# Nanobody designs against a Nitrosomonas copper chaperone

The target is a copper chaperone from Nitrosomonas.

Target sequence: MIQTTLIKIGGMTCMGCVKSIQTILDGTSGINQVEISLDQALATIQHDPAIVDVDQLKAIIEDTGFEIINE

Starting nanobody, numbered sequentially along the chain: EVQLQESGGGLVQAGGSLRLSCAASGSISKYGLAGWYRQAPGKQREVVAVITLRGRPAYVDSVKGRFTISRDNAKNTVYLQMNSLKPEDTAVYYCNVLSAYDDDGSEWGKGTLVTVSS

Modelled complex:
């Protein structure tokens, strides 16, 4: 079952950051599509939570050294 | 910010291997992302491989299974092992390091040319 999850990412300051995080997420099993907005500091992730859940998505992003922003 | 110098490029026949090195002028341990990028003639620079501080690699589909990225934080060096090279891998290869909240980032170096002949 595909779910769309929105994750705010702190510390992205250039398109190089966006492209690198995009590559890591795209390489993760269970992710169908990733869109990252530098202006909104937001990743929009379509994923199968049976393969990769939200906590795992957050952990993958945190492993890059960028922050998860909780609102 | 650190300065980066790429090396290890050259002319190689298809099916061959090369190992690229990226030496940093200072510590890279604060950069959560390190990566290799390439630019073929007439094309835009593209991501090839990235690796996190904890050593999680990711690759674009065109190089999966053939290229291996690694980082040695103690030596301030990033590596790209390139196996089973194809003519379409011909490009200038660049490395870069990135961290959160660093809007100055690392500057692109001159790169190292990889030419794969058929």
């Amino acid at each position: 079952m595909i779910q769309t999850t929105l994750i705010k990412i702190g510390g992205m300051t250039c398109m190089g950051c966006v492209k690198s995080i995009q590559t890591i997420l795209d390489g993760t099993s269970g992710i169908n599509q990733v869109e990252i907005s530098l202006d909104q500091a937001l990743a929009t992730i379509q994923h199968d939570p049976a393969i990769v859940d939200v906590d795992q998505l957050k952990a993958i992003i945190e492993d890059t050294g960028f922050e998860i922003i909780n609102e | 910010e650190v300065q980066l110098q790429e090396s290890g490029g050259g002319l190689v026949q298809a099916g061959g291997s090369l190992r690229l090195s990226c030496a940093a002028s200072g510590s890279i341990s604060k950069y959560g992302l390190a990566g290799w990028y390439r630019q073929a003639p007439g094309k835009q620079r593209e991501v090839v491989a990235v690796i996190t501080l904890r050593g999680r690699p990711a690759y674009v589909d065109s190089v999966k299974g053939r290229f291996t990225i690694s980082r040695d934080n103690a030596k301030n060096t990033v590596y790209l092992q390139m196996n089973s090279l194809k003519p379409e891998d011909t490009a200038v290869y660049y490395c870069n390091v990135l961290s959160a909240y660093d809007d100055d980032g690392s500057e692109w170096g001159k790169g190292t040319l990889v030419t794969v002949s058929s």

All structures and effects described here come from computation, and none has been measured in an experiment.

## A58G

After A58G, the binder is predicted to hold the target more tightly than the starting design does. A58, in CDR2, rests against the target's helical residues T23 and I24, which glycine only grazes. Binder T52 and R56 now reach I24, while V47 loses target T23 and L98 loses target G16. Removing the methyl group may let CDR2 settle closer to the helix. This becomes the best design so far.

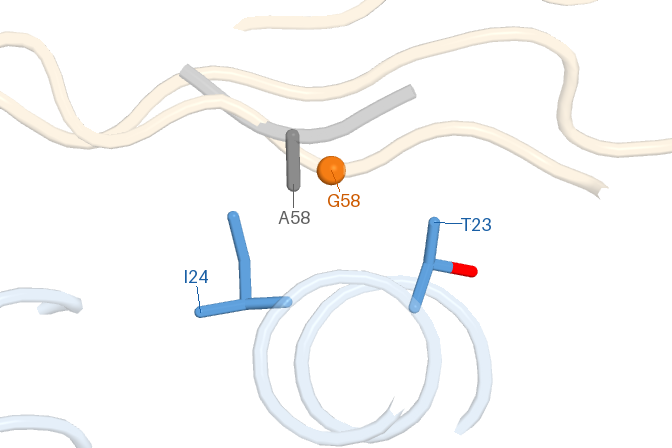
A58G beside target T23 and I24, with the old side chain in gray, the new one in orange and target residues in blue. Dashes in these pictures mark polar contacts in a single prediction; the text follows the consensus of the predictions, so the two can differ.

## S106D

Modelled engagement of the target by the S106D variant is essentially unchanged. Neither serine nor aspartate at this CDR3 position makes a lasting contact, which may be why the added charge matters little. Elsewhere, binder V47 regains target T23, and R54 loses its salt bridge to target D63. The change is not kept.

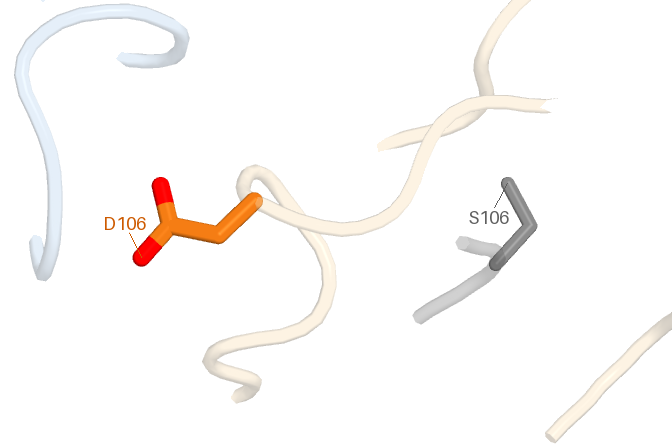
S106D, with the old binder laid onto the new pose and no target residue near enough to draw.

## G32Y/L53F/R56N

According to the structural model, G32Y/L53F/R56N greatly decreases binding. In the best design so far, binder G32 in CDR1 skims target D63, T64 and G65, L53 in CDR2 skims D63, and R56 lies against target I24 and I60. The variant cannot be placed reliably on the target. Added rings could crowd this edge and asparagine lacks arginine's reach, but these effects cannot be separated.

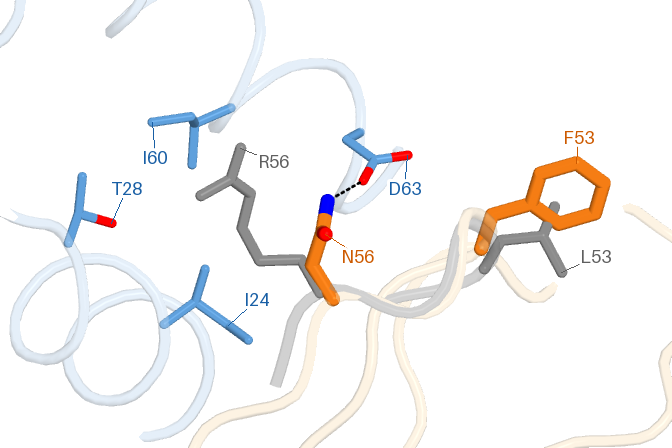
R56N and L53F with target I24, T28, I60 and D63.

## T52N

Due to T52N, the predicted interaction is severely undermined. Binder T52, in CDR2, fits against target I24, D63 and T64 and hydrogen-bonds to D63. With asparagine, no dependable binding pose emerges. Threonine's pairing of a hydroxyl with a methyl probably suits this partly polar, partly hydrophobic spot better than a longer amide does.

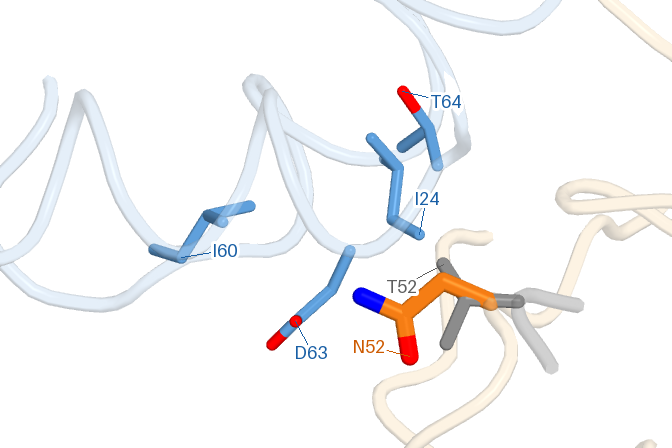
T52N among target I24, I60, D63 and T64.

## A100N

A100N is a predicted setback. Binder A100, in CDR3, sits against the target's loop residues G11 and F66. Asparagine keeps F66 and forms a hydrogen bond to the backbone of target G65, but leaves G11. Next door, binder Y101 loses its packing on target G10 and G11 and its backbone-to-backbone bond with G11. The new hydrogen bond apparently does not make up for disturbing this neighbor.

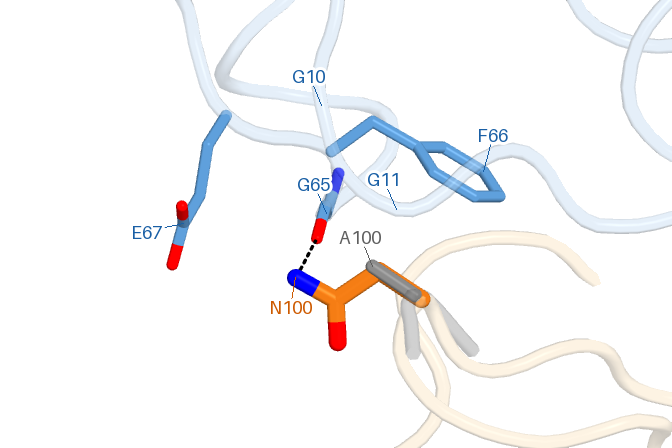
A100N with target G10, G11, G65, F66 and E67.

## R56A/S99R/A100L

After R56A/S99R/A100L, the binder is expected to hold the target far more loosely than the best design so far does. Alanine removes the long side chain that covers target I24 and I60. In CDR3, arginine replaces a serine that only brushes target F66, and leucine adds bulk beside target G11 and F66. The model finds no convincing pose, and no single change can be blamed.

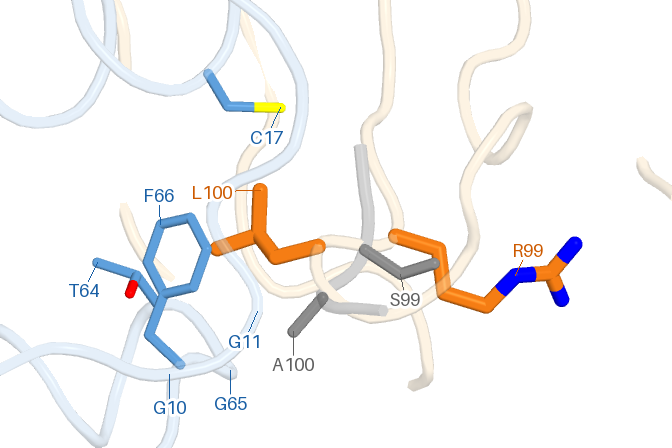
A100L and S99R near target G10, G11, C17, T64, G65 and F66.

## A100V

Predicted engagement by the A100V variant falls sharply. Valine contacts target G65 and F66, where alanine contacts G11 and F66. As with asparagine, binder Y101 loses its packing on target G10 and G11 and the backbone pairing with G11. A polar and a nonpolar replacement cause the same disruption, which suggests that shape matters more here than polarity.

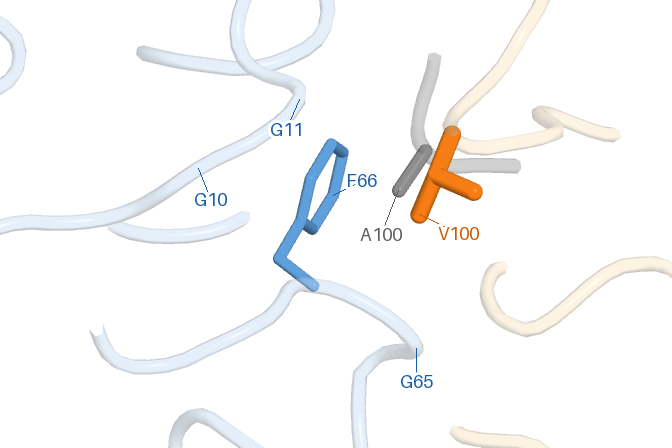
A100V with target G10, G11, G65 and F66.

## L33M/S99T/Y101R

In the structural model, L33M/S99T/Y101R decreases binding. Binder L33, in CDR1, leans on target T64 and F66; methionine keeps T64 and reaches target S20 and I24, but leaves F66. T99 has no stable contact. Neither does R101, whereas the tyrosine lies against target G10, G11 and E67 and hydrogen-bonds to G11 and E67. Losing that anchor is a plausible cause, though the changes are not separated here.

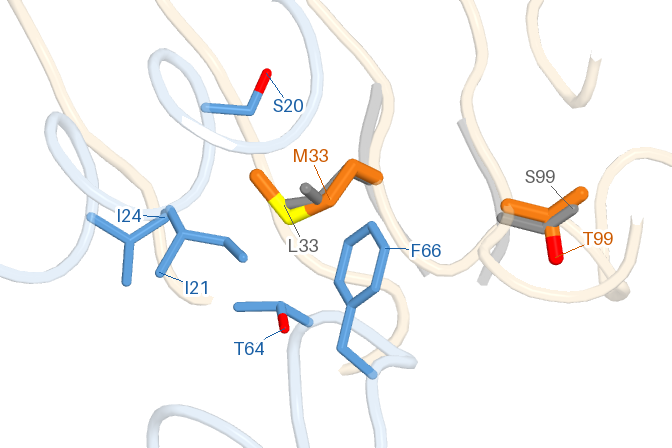
L33M and S99T with target S20, I21, I24, T64 and F66.

## G32F/L53D/P57S

With G32F/L53D/P57S, the modelled interaction is badly undermined. All of the original residues make only glancing contact: G32 with target D63 to G65, L53 with D63, and P57 with target I24. The variant has no trustworthy pose. Crowding by phenylalanine, repulsion between the new aspartate and target D63, and a floppier CDR2 without proline are all possible contributors.

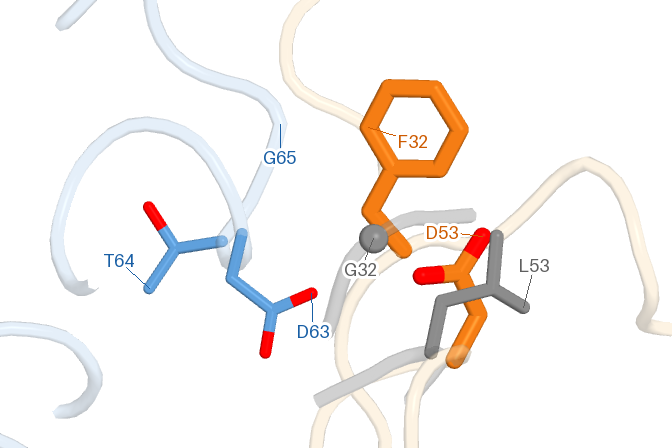
G32F and L53D beside target D63, T64 and G65.

## L33P

L33P is a major predicted setback. Leucine supplies CDR1's hydrophobic contact with target T64 and F66, and the proline variant yields no reliable complex. Proline has a shorter reach, lacks a backbone NH and restricts the chain, so it may both remove that packing and distort the loop.

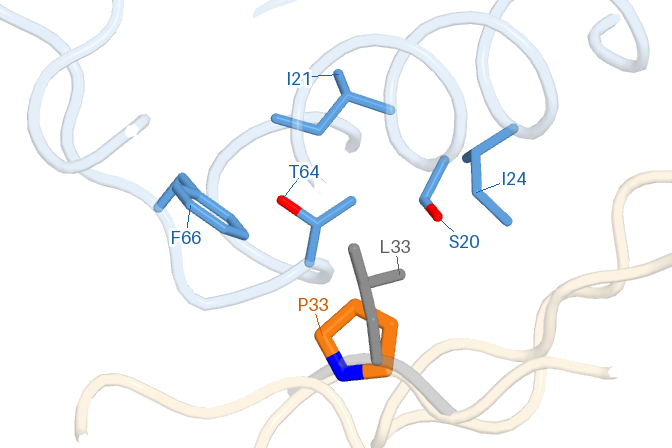
L33P laid onto the earlier design's pose, with target S20, I21, I24, T64 and F66.

## G58S

After G58S, the predicted hold on the target is much looser than in the best design so far. Glycine lies just within reach of target T23 and I24, and with serine the binder finds no settled position. Glycine fares best here, alanine less well and serine poorly, suggesting that the helix leaves little room, especially for a polar group.

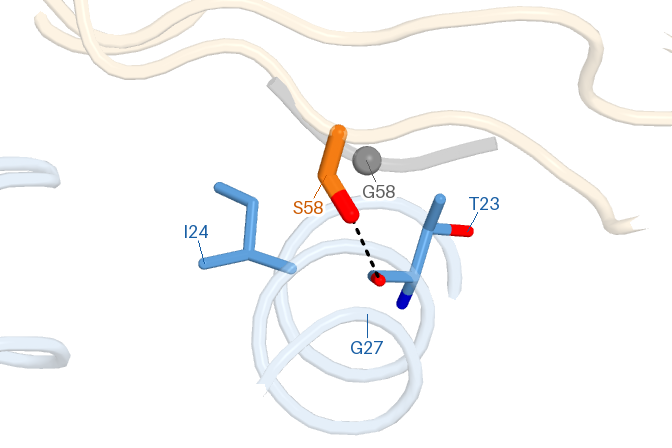
G58S facing target T23, I24 and G27.

## S99R/A100P/S106D

Modelled engagement by the S99R/A100P/S106D variant strengthens. P100 keeps alanine's contacts with target G11 and F66 and adds G65, while R99 only skims target F66 and D106 skims target C14. Binder Y101 loses target G10 but retains its backbone pairing with G11. Binder L33 gains target I24, V47 gains target K19 and T23, and R54 loses its salt bridge to target D63.

Proline's compact ring may fill the site and steady CDR3. However, although S106D alone is neutral, neither A100P nor S99R is tested alone, so the credit belongs to the set. All three changes join A58G in the best design so far.

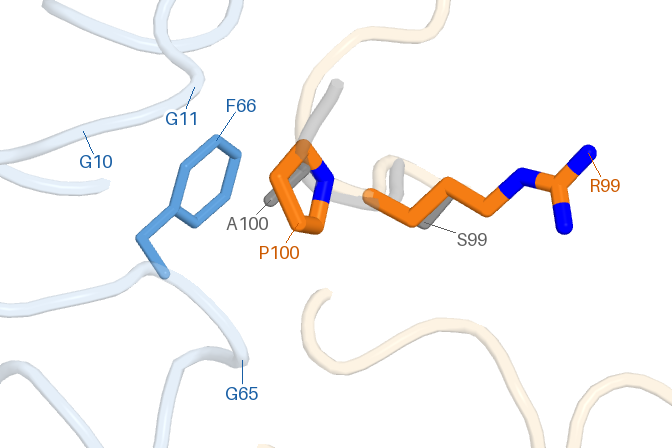
A100P and S99R with target G10, G11, G65 and F66.

## P100Y

According to the model, P100Y greatly decreases binding. Tyrosine touches target G11 and E67 but gives up proline's contacts with G65 and F66, and binder L98 comes away from target C17. The aromatic ring is probably too large to nestle between the target's loops.

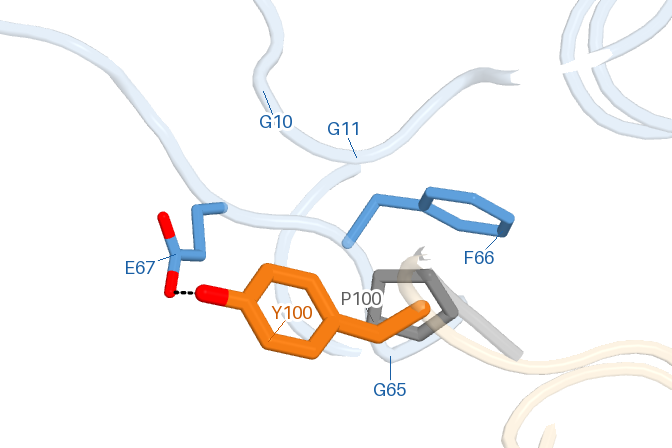
P100Y with target G10, G11, G65, F66 and E67.

## D102L

Due to D102L, the predicted interaction is reinforced. Aspartate at this CDR3 position makes only faint contact with T13 in a target loop, whereas L102 hydrogen-bonds to T13 through its own backbone. Since leucine's side chain cannot form such a bond, the benefit is probably indirect, perhaps from a better-placed loop or the removal of a charge near the interface. D102L is carried into the best design so far.

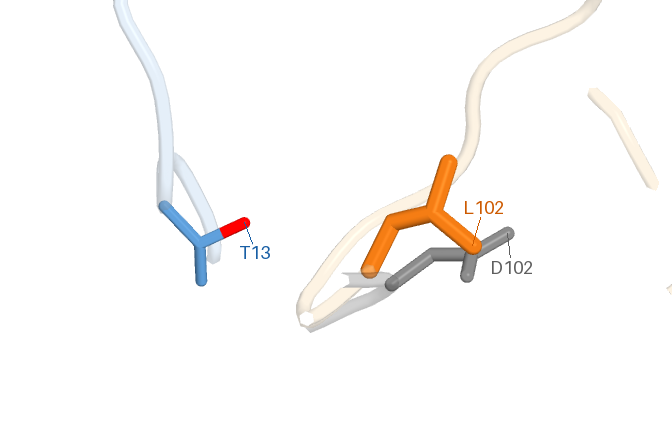
D102L beside target T13.

## L33M

L33M on its own is a predicted setback. Binder L33 by now touches target S20, I24, T64 and F66. Methionine keeps the first three and adds target I21, but loses F66, as it does in L33M/S99T/Y101R. Branched leucine seems to span the gap between the helices and F66 better than the slender, flexible methionine.

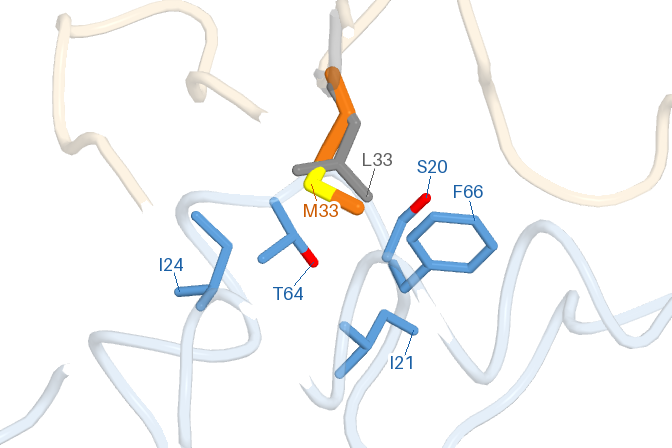
L33M among target S20, I21, I24, T64 and F66.

## R56K/P100S/Y101F

After R56K/P100S/Y101F, the binder is predicted to grip the target far more loosely than the best design so far does. K56 keeps target I24 and I60 and adds a hydrogen bond to target T28. Binder L33 and L53 gain backbone bonds to target T64 and D63 respectively, though T52 stops packing on T64.

In CDR3, S100 only grazes the residues that proline sits against, F101 keeps none of tyrosine's contacts with target G11 and E67, and L102 loses its bond to target T13. Release of this loop probably outweighs the gains, but it cannot be assigned to one change.

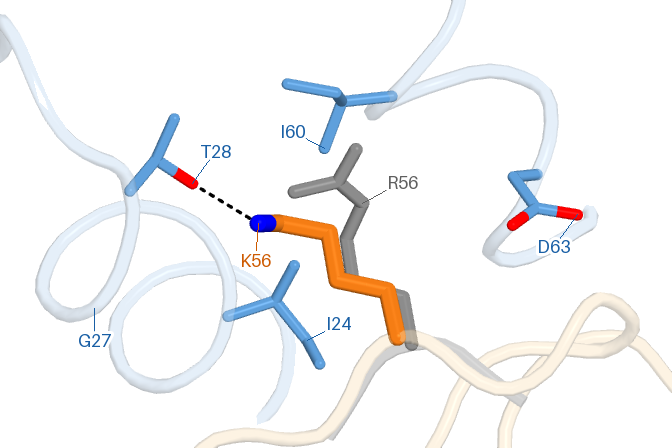
R56K with target I24, G27, T28, I60 and D63.

## G32S/T52Y/R56F

Computed engagement by the G32S/T52Y/R56F variant drops steeply. Serine adds a side chain close to target D63 to G65, tyrosine replaces the threonine bonded to D63, and phenylalanine replaces the arginine lying across target I24 and I60. No credible pose results. The rings may overfill the CDR2 contact, although each change's share is unknown.

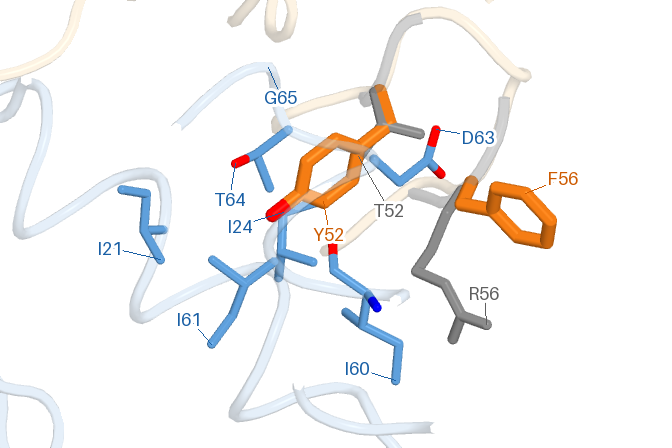
T52Y and R56F laid onto the earlier design's pose, near target I24, I60, D63 and T64.

## G32L

In the model, G32L greatly decreases binding. Where glycine just skirts target D63 to G65, leucine presses on G65. Binder L33 loses target I24 and P100 loses target G11, though R56 gains a salt bridge to target D63 and Y101 regains target G10. The side chain may act as a wedge that shifts the binder, consistent with the poor showing of every design that replaces G32.

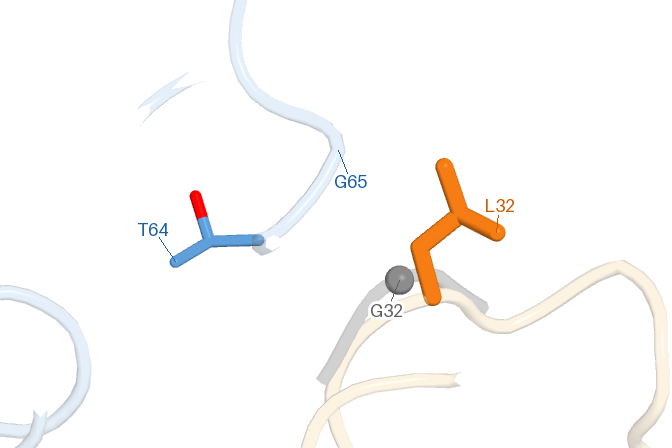
G32L next to target T64 and G65.

## V50F

With V50F, the predicted interaction is strongly undermined. Binder V50, in CDR2, sits on the helical face formed by target S20, T23 and I24. Phenylalanine keeps only S20, and binder L98 loses target C17. The larger side chain probably props the surfaces apart.

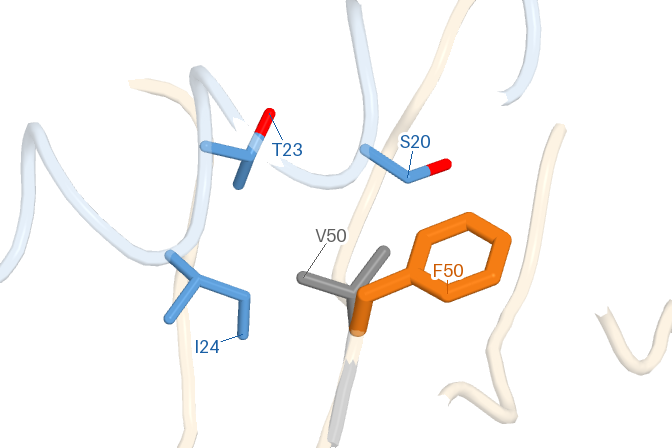
V50F against target S20, T23 and I24.

## The best design overall

The best design carries A58G/S99R/A100P/D102L/S106D. It is predicted to bind far better than the starting nanobody, and its interface is modelled with confidence.

Final sequence: EVQLQESGGGLVQAGGSLRLSCAASGSISKYGLAGWYRQAPGKQREVVAVITLRGRPGYVDSVKGRFTISRDNAKNTVYLQMNSLKPEDTAVYYCNVLRPYLDDGDEWGKGTLVTVSS

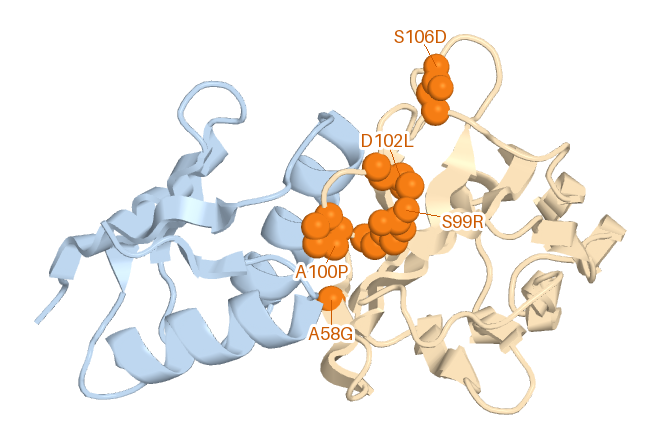
The whole final complex, with the target in pale blue, the binder in pale orange and side chains that differ from the start as orange spheres.

## What the predictions favor

On the target's helical face at S20, T23 and I24, the predictions favor a close fit by modest side chains: valine at binder position 50, glycine at 58, and leucine at 33, which also reaches target T64 and F66. Framework residues Y37 and V47 and CDR3 residue L98 contact the same helix, but are never varied.

Around target I60, D63 and T64, they favor threonine at binder position 52, for both packing and hydrogen bonding, and glycine at 32. R56 covers target I24 and I60, though it is only ever replaced alongside other changes. A salt bridge to D63 appears dispensable, since the best design has none.

At the target's loops, the favored CDR3 has a compact proline or alanine at 100 against target G11 and F66, tyrosine at 101 bonded to target G11 and E67, and leucine rather than aspartate at 102 beside target T13. Binder positions 99 and 106 make little direct contact.

The predictions argue against added bulk at binder positions 32, 50 and 58, asparagine at 52, proline or methionine at 33, and asparagine, valine or tyrosine at 100. A new hydrogen bond or salt bridge does not rescue any design that loosens CDR3 from target G11.